The target is an HPF/RaiA family ribosome-associated protein from Neiella, or possibly one domain of it. The binder is a nanobody, numbered sequentially along its chain.

Target sequence: MLIVLQSAGAPLTPSLEDYIRRRINFSLARFSNEVRKIKVRVSDTAGAGGSYVKRCLIKVSLKNNADVTIEDVQDKAVLAVDRAAHRAKKTLLRRLTQRRRKNRFQGSRFSHSAA

Starting nanobody: QVQLQESGGGLVQAGGSLRLSCAASGNISSIKGMGWYRQAPGKERELVASITRDGRTNYADSVKGRFTISRDNAKNTVYLQMNSLKPEDTAVYYCAATKWYTTGSGWFEPEDMDYWGQGTQVTVSS

Here is the predicted structure of the unmutated complex.
Amino acid sequence: MLIVLQSAGAPLTPSLEDYIRRRINFSLARFSNEVRKIKVRVSDTAGAGGSYVKRCLIKVSLKNNADVTIEDVQDKAVLAVDRAAHRAKKTLLRRLTQRRRKNRFQGSRFSHSAA
Amino acid sequence: QVQLQESGGGLVQAGGSLRLSCAASGNISSIKGMGWYRQAPGKERELVASITRDGRTNYADSVKGRFTISRDNAKNTVYLQMNSLKPEDTAVYYCAATKWYTTGSGWFEPEDMDYWGQGTQVTVSS
Repeated sequence: MLIVLQSAGAPLTPSLEDYIRRRINFSLARFSNEVRKIKVRVSDTAGAGGSYVKRCLIKVSLKNNADVTIEDVQDKAVLAVDRAAHRAKKTLLRRLTQRRRKNRFQGSRFSHSAA
Repeated sequence: QVQLQESGGGLVQAGGSLRLSCAASGNISSIKGMGWYRQAPGKERELVASITRDGRTNYADSVKGRFTISRDNAKNTVYLQMNSLKPEDTAVYYCAATKWYTTGSGWFEPEDMDYWGQGTQVTVSS
């Protein structure tokens, strides 16, 4: 399972990189047959009162489905990663354990209820 | 703010060579990776080659062994040496740069890039 880790401002520390890889494998390796790539981004963002918090974005690229993107913001990077990985697992379970989806547009039907 | 300027495109016969250059200016210390992308008419923009700040390189399978990405830090310039050119290499070539550190091979998707050049046409005639 291909995992790409990215960070802004500074490289990930070796310990955080290792933690992220373990956490992603623990949560998502069961889906490896359906997953093309997992991208994890860690960065700082502004929190309430101007203090910095940690943002974790997980993008799961699927072989035969739309991508899953989860974003979580916490005081600590480890917690943001944990929460995002958990939410990604829940989303993948819902998406990938549903019955085989019939044609998305059932006979090429087009909806434009907003138009 | 970072500006990227491509040069070196043009018309070349199949089997020939071209060298593309991408000069970076502005806040170049923020750049953590650069790459070359290409887009042929009617096709999606695709990675050709990329290089990280620490020198890791990555290539599309279709260009491995024919193209070489390199960097001259003194000139803040990235090069793409293109050898054994084929008509299917015809495209607009774009230089791009990212602020993101990345692990592994240094593969960058187009969405990972924060700055783009305006592009240079490469045309390979049979």

The site spans the target's V4–A8 strand, the following loop through L12, helix residues E17 and R21, and strand residues including K37, K39, R41, S43 and K59. All structures and changes in binding here come from computation, not experiment. Each mutant is made from and compared with the template, the best design so far. Replacements are in the nanobody's CDR3 loop unless noted.

## Mutant 1

Binder Y101 forms a backbone hydrogen bond with target S7 and lies against G9, A10 and P11, while binder E111 makes salt bridges with K39 and K59. What does Y101H/E111D do?

Result: Predicted binding is improved, and this becomes the template. H101 keeps the backbone bond and adds a hydrogen bond to the G9 backbone, while D111 keeps the salt bridges. The added bond may help, but neither replacement is tested alone.

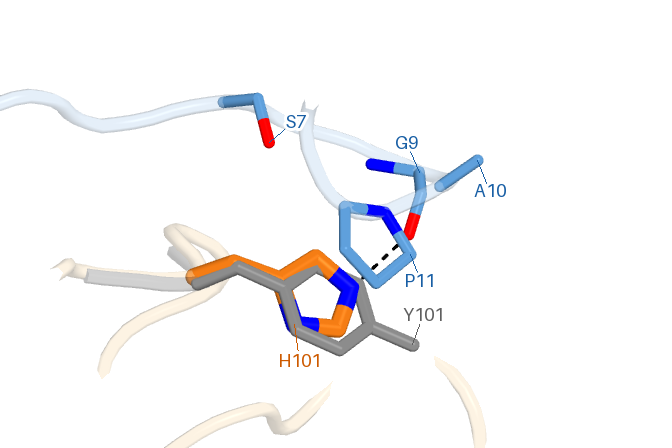
Y101H beside target S7, G9, A10 and P11, with the old side chain gray, the new one orange and target residues blue. Dashes in these pictures mark polar contacts in a single prediction; the text follows the consensus of the predictions, so the two can differ.

## Mutant 2

Binder T103 rests against target L5 and hydrogen-bonds to its backbone through both backbone and side chain. How does T103L fare?

Result: It is a much poorer predicted binder. Leucine keeps the backbone pairing and reaches target L12 and E17, but has no hydroxyl. The extra packing apparently cannot repay the lost hydrogen bond.

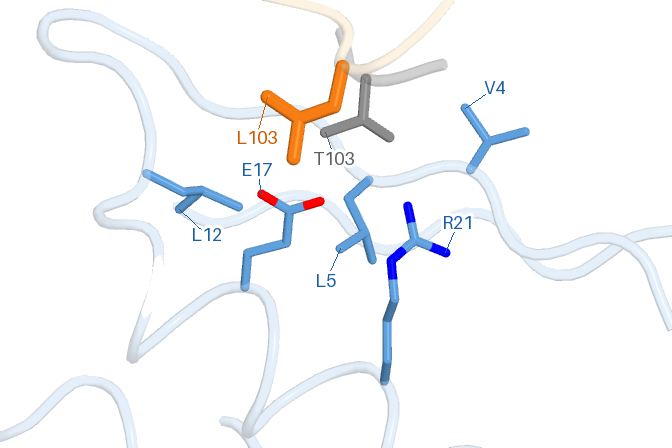
T103L near target L5, L12 and E17.

## Mutant 3

Binder W100 lies across target Q6, S7, A8, R41 and S43. Binder D112 hydrogen-bonds to Q6 and forms salt bridges with K39 and R41. What follows from W100T/D112S?

Result: Predicted binding is greatly reduced, and the nanobody cannot be placed reliably. Losing the broad ring, the negative charge or both could be responsible.

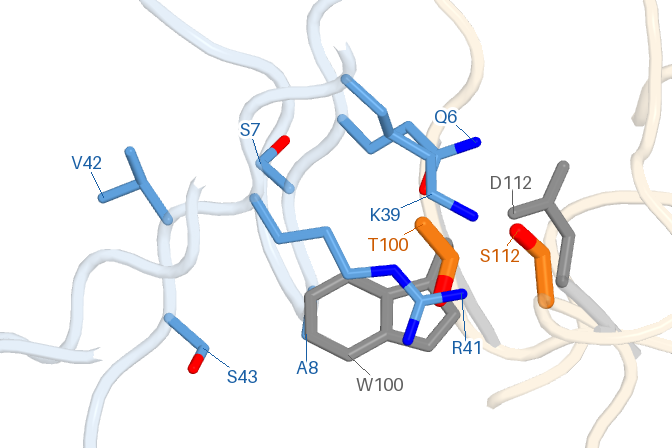
W100T/D112S laid onto the earlier design's pose, near target Q6, A8, K39 and R41.

## Mutant 4

What happens with W100H alone, at the position covering target Q6–A8, R41 and S43?

Result: The replacement is predicted to be very harmful, again leaving no dependable pose. Histidine's smaller, more polar ring probably cannot cover the surface that tryptophan spans.

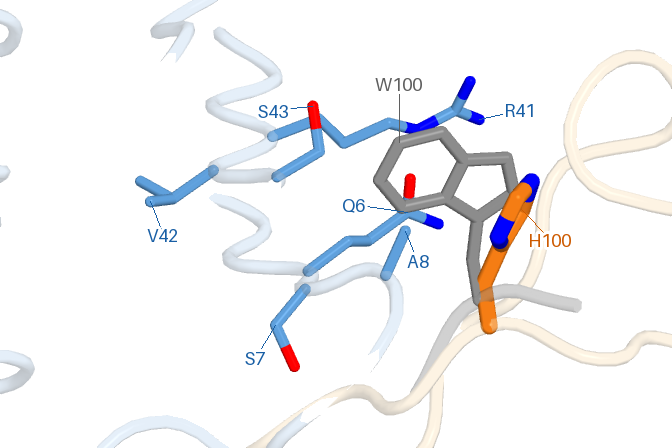
W100H near target Q6, S7, A8, R41 and S43.

## Mutant 5

Binder T103 still contacts target L5 and bonds to its backbone. What is the effect of T103Y?

Result: This is a better predicted binder and the new template. Y103 keeps the backbone pairing, packs against target L5, Q6, S7, L12 and E17, and hydrogen-bonds to S7 and the L12 backbone. A broad ring with a hydroxyl seems to outweigh the loss of threonine's side-chain bond and of binder H101's contacts with G9–P11.

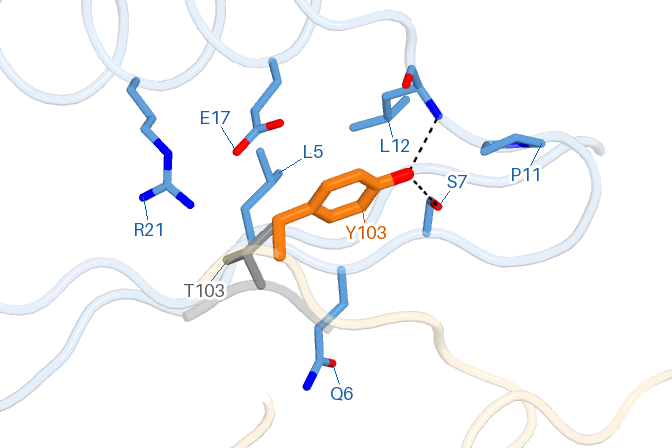
T103Y among target L5, S7, L12 and E17.

## Mutant 6

Binder Y103 now sits between the target's L5–S7 stretch, L12 and E17. How does Y103E compare?

Result: Predicted binding is sharply reduced. Glutamate loses tyrosine's contacts, including the L5 backbone pairing, and lies close to target E17, which probably repels it. Binder H101 regains contact with G9 and P11, evidently without compensating.

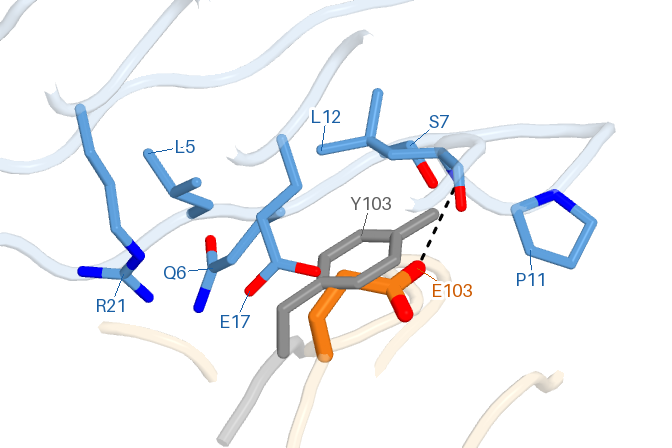
Y103E near target L5, L12 and E17.

## Mutant 7

Binder F108 has no consistent contact with the target. Does F108Y matter?

Result: It is predicted to be helpful and joins the template. Y108 only grazes target Q6, and binder T102 now rests against that residue too. These modest contacts do not clearly explain the gain.

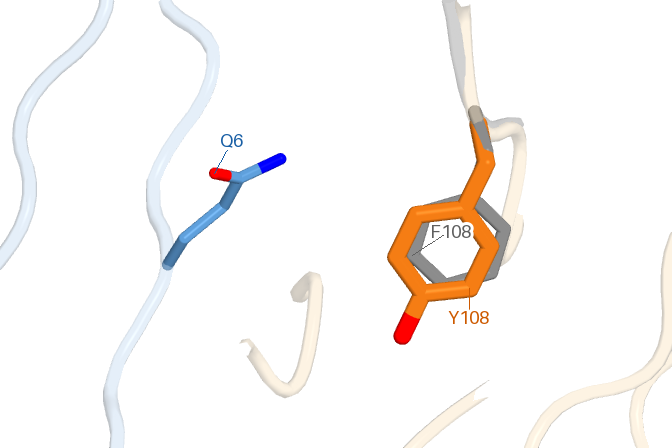
F108Y beside target Q6.

## Mutant 8

Binder Y103 hydrogen-bonds to target S7 and the L12 backbone, and binder Y108 brushes Q6. What does Y103H/Y108H do?

Result: The pair gives a far poorer predicted binder. H103 keeps the L5 and S7 bonds and adds one with R21, but loses the L12 bond. H108 makes no lasting contact, and binder D112 loses its bond to Q6. Either replacement could contribute.

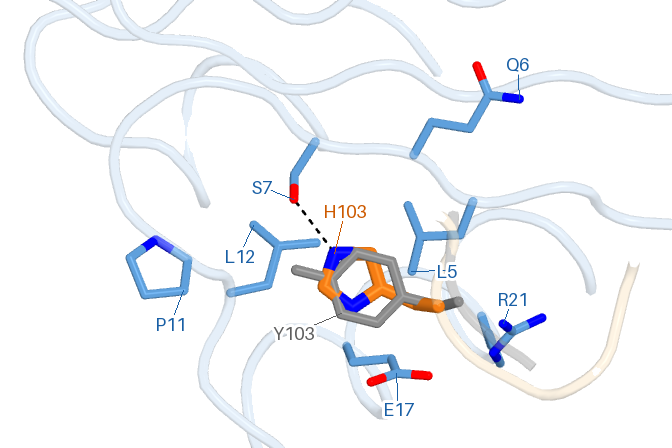
Y103H near target L5, S7, L12 and R21.

## Mutant 9

Binder W100 covers target Q6–A8, R41 and S43, while binder Y103 reaches from L5 to L12 and E17. What comes of W100L/Y103D?

Result: Predicted binding is greatly reduced. L100 touches only A8 and R41. D103 bonds to the L5 backbone and forms a salt bridge with R21, but no longer reaches S7 or L12. New polar contacts, including binder E109's salt bridge with K37, apparently cannot replace the aromatic packing.

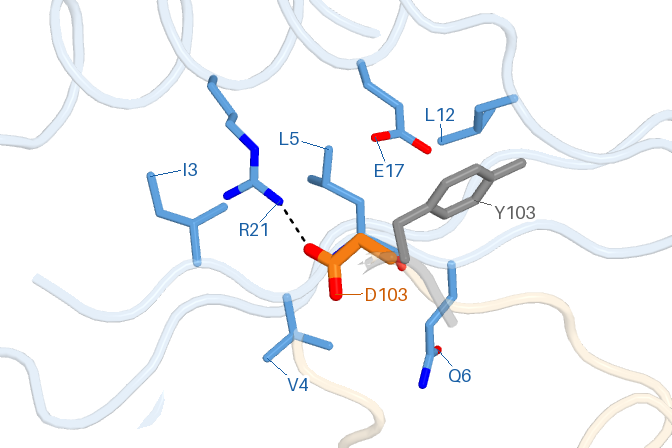
Y103D near target V4, L5 and R21.

## Mutant 10

Binder Y103 offers its hydroxyl near target S7 and L12, and binder D112 engages Q6, K39 and R41. How does Y103F/D112T fare?

Result: Together they are predicted to be very harmful. F103 preserves the packing but loses the S7 and L12 hydrogen bonds. T112 only skims its neighbours, with no salt bridge to K39. Lost polar contacts are the likely cause, though the cost cannot be divided between the positions.

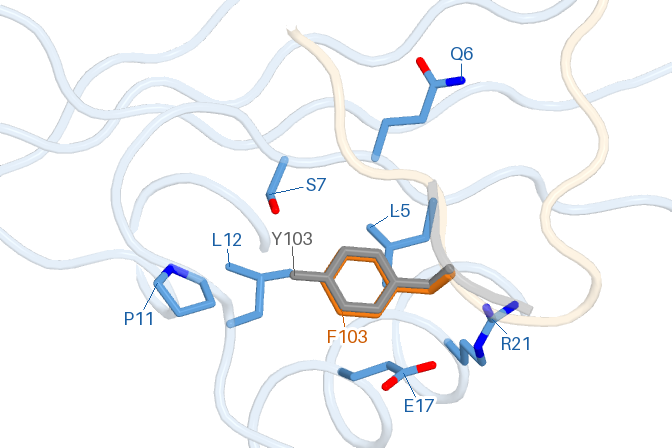
Y103F among target L5, S7, L12 and E17.

## Mutant 11

Binder Y103 contacts target L5–S7, L12 and E17. What about Y103Q?

Result: Predicted binding is reduced. Q103 keeps the L5 pairing and hydrogen-bonds to E17, but leaves Q6, S7 and L12. The neutral amide avoids glutamate's charge conflict, yet probably fills the space less well than a ring.

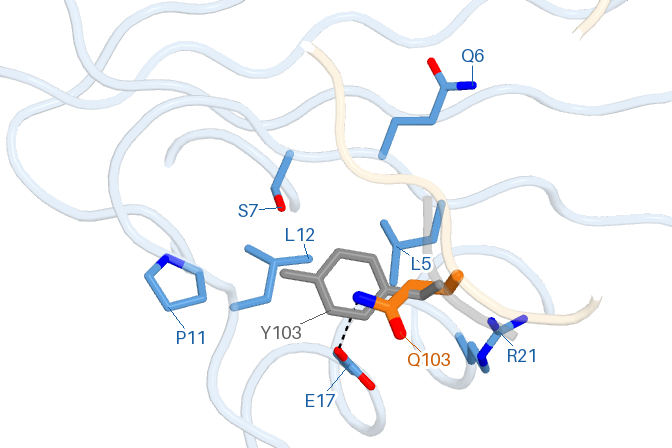
Y103Q near target L5, L12 and E17.

## Mutant 12

Binder H101 pairs with the backbone of target S7, and binder Y103 spans L5 to L12 and E17. What is the effect of H101Y/Y103V?

Result: This is a much poorer predicted binder. Y101 makes the same backbone bond. V103 keeps the L5 pairing but touches only L5 and E17, with no side-chain hydrogen bonds. That points toward valine as the cause, although it is not tested alone.

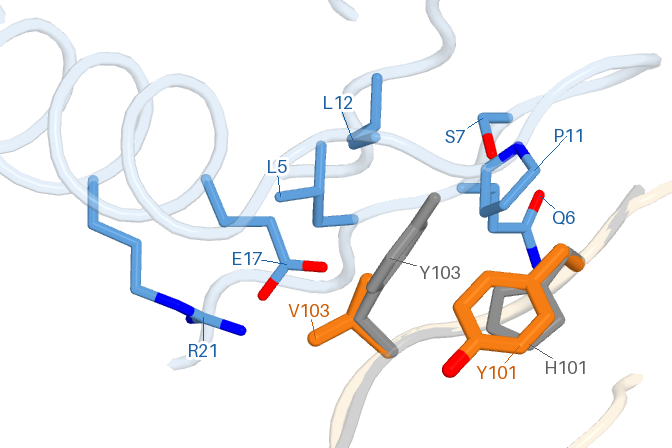
H101Y/Y103V with target L5, S7, L12 and E17.

## Mutant 13

Binder Y103 bonds to target S7 and the L12 backbone. What does Y103H do by itself?

Result: It is predicted to be harmful. H103 keeps most of the packing and hydrogen-bonds to S7 and E17, but not to L12, perhaps because it is shorter. The drop is smaller than in mutant 8, suggesting that Y108H carries its own cost there.

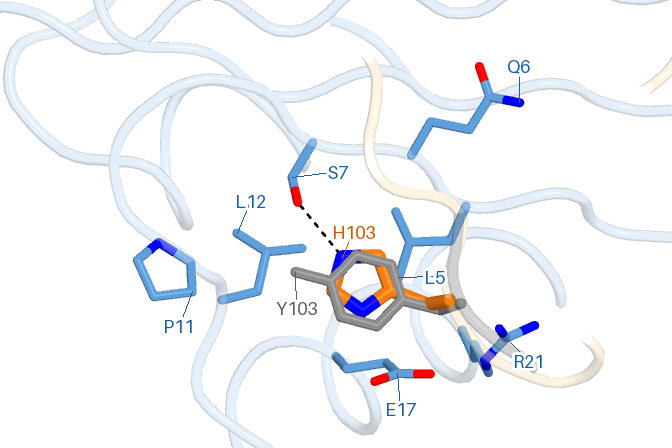
Y103H near target L5, S7, L12 and E17.

## Mutant 14

Binder K32, in CDR1, lightly touches target G9, and binder T102 rests against Q6. How does K32L/T102V compare?

Result: Predicted binding is reduced. L32 brushes S7, A8 and G9, V102 still meets Q6, and binder E109 gains a salt bridge with K37. The contacts leave the decline unexplained.

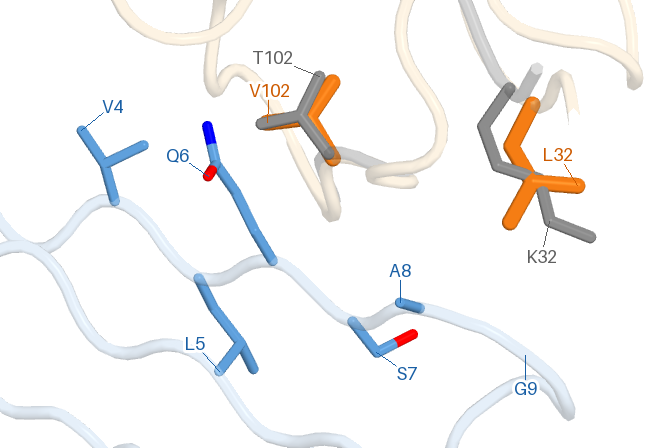
K32L/T102V near target Q6, S7, A8 and G9.

## Mutant 15

Binder W100 lies over target Q6–A8, R41 and S43, and binder T102 also touches Q6. What happens with W100E/T102S?

Result: The pair is predicted to be very harmful, and the nanobody's position becomes uncertain. Although glutamate could in principle pair with R41, the outcome matches every other mutant lacking tryptophan here. The part played by T102S is unknown.

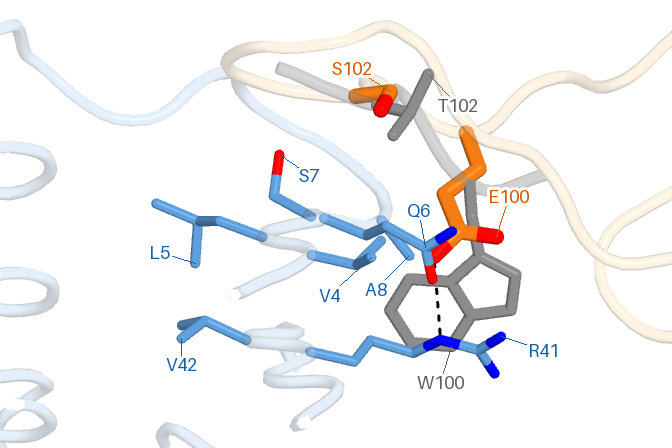
W100E/T102S near target Q6, S7, A8 and R41.

## What the predictions favor

The best design is mutant 7, carrying Y101H/T103Y/F108Y/E111D. It is a far better predicted binder than the starting nanobody, with a confidently modelled interface.

Final sequence: QVQLQESGGGLVQAGGSLRLSCAASGNISSIKGMGWYRQAPGKERELVASITRDGRTNYADSVKGRFTISRDNAKNTVYLQMNSLKPEDTAVYYCAATKWHTYGSGWYEPDDMDYWGQGTQVTVSS

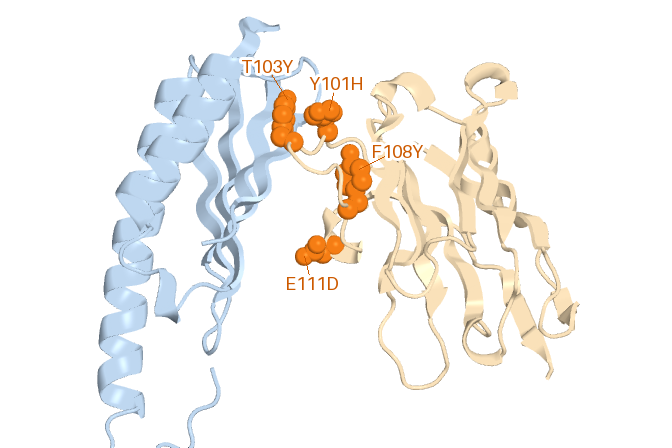
The final complex, with the target pale blue, the binder pale orange and side chains that differ from the start as orange spheres.

The predictions favor a CDR3 that pairs its backbone with target S7 and L5, through binder positions 101 and 103, and carries large aromatic side chains alongside. Position 100 favors tryptophan, covering target Q6–A8, R41 and S43. Position 103 favors tyrosine, which combines broad packing with hydrogen bonds to S7 and the L12 backbone.

Aspartates at binder 111 and 112 suit the target's basic patch of K37, K39 and R41, although neither is tested alone. The best design also keeps H101 and T102, and tyrosine is preferred to phenylalanine at 108 for unclear reasons.

The predictions argue against shrinking W100, putting aliphatic or smaller polar side chains in place of Y103, and bringing glutamate next to target E17. Removing the charge at binder 112 also looks risky.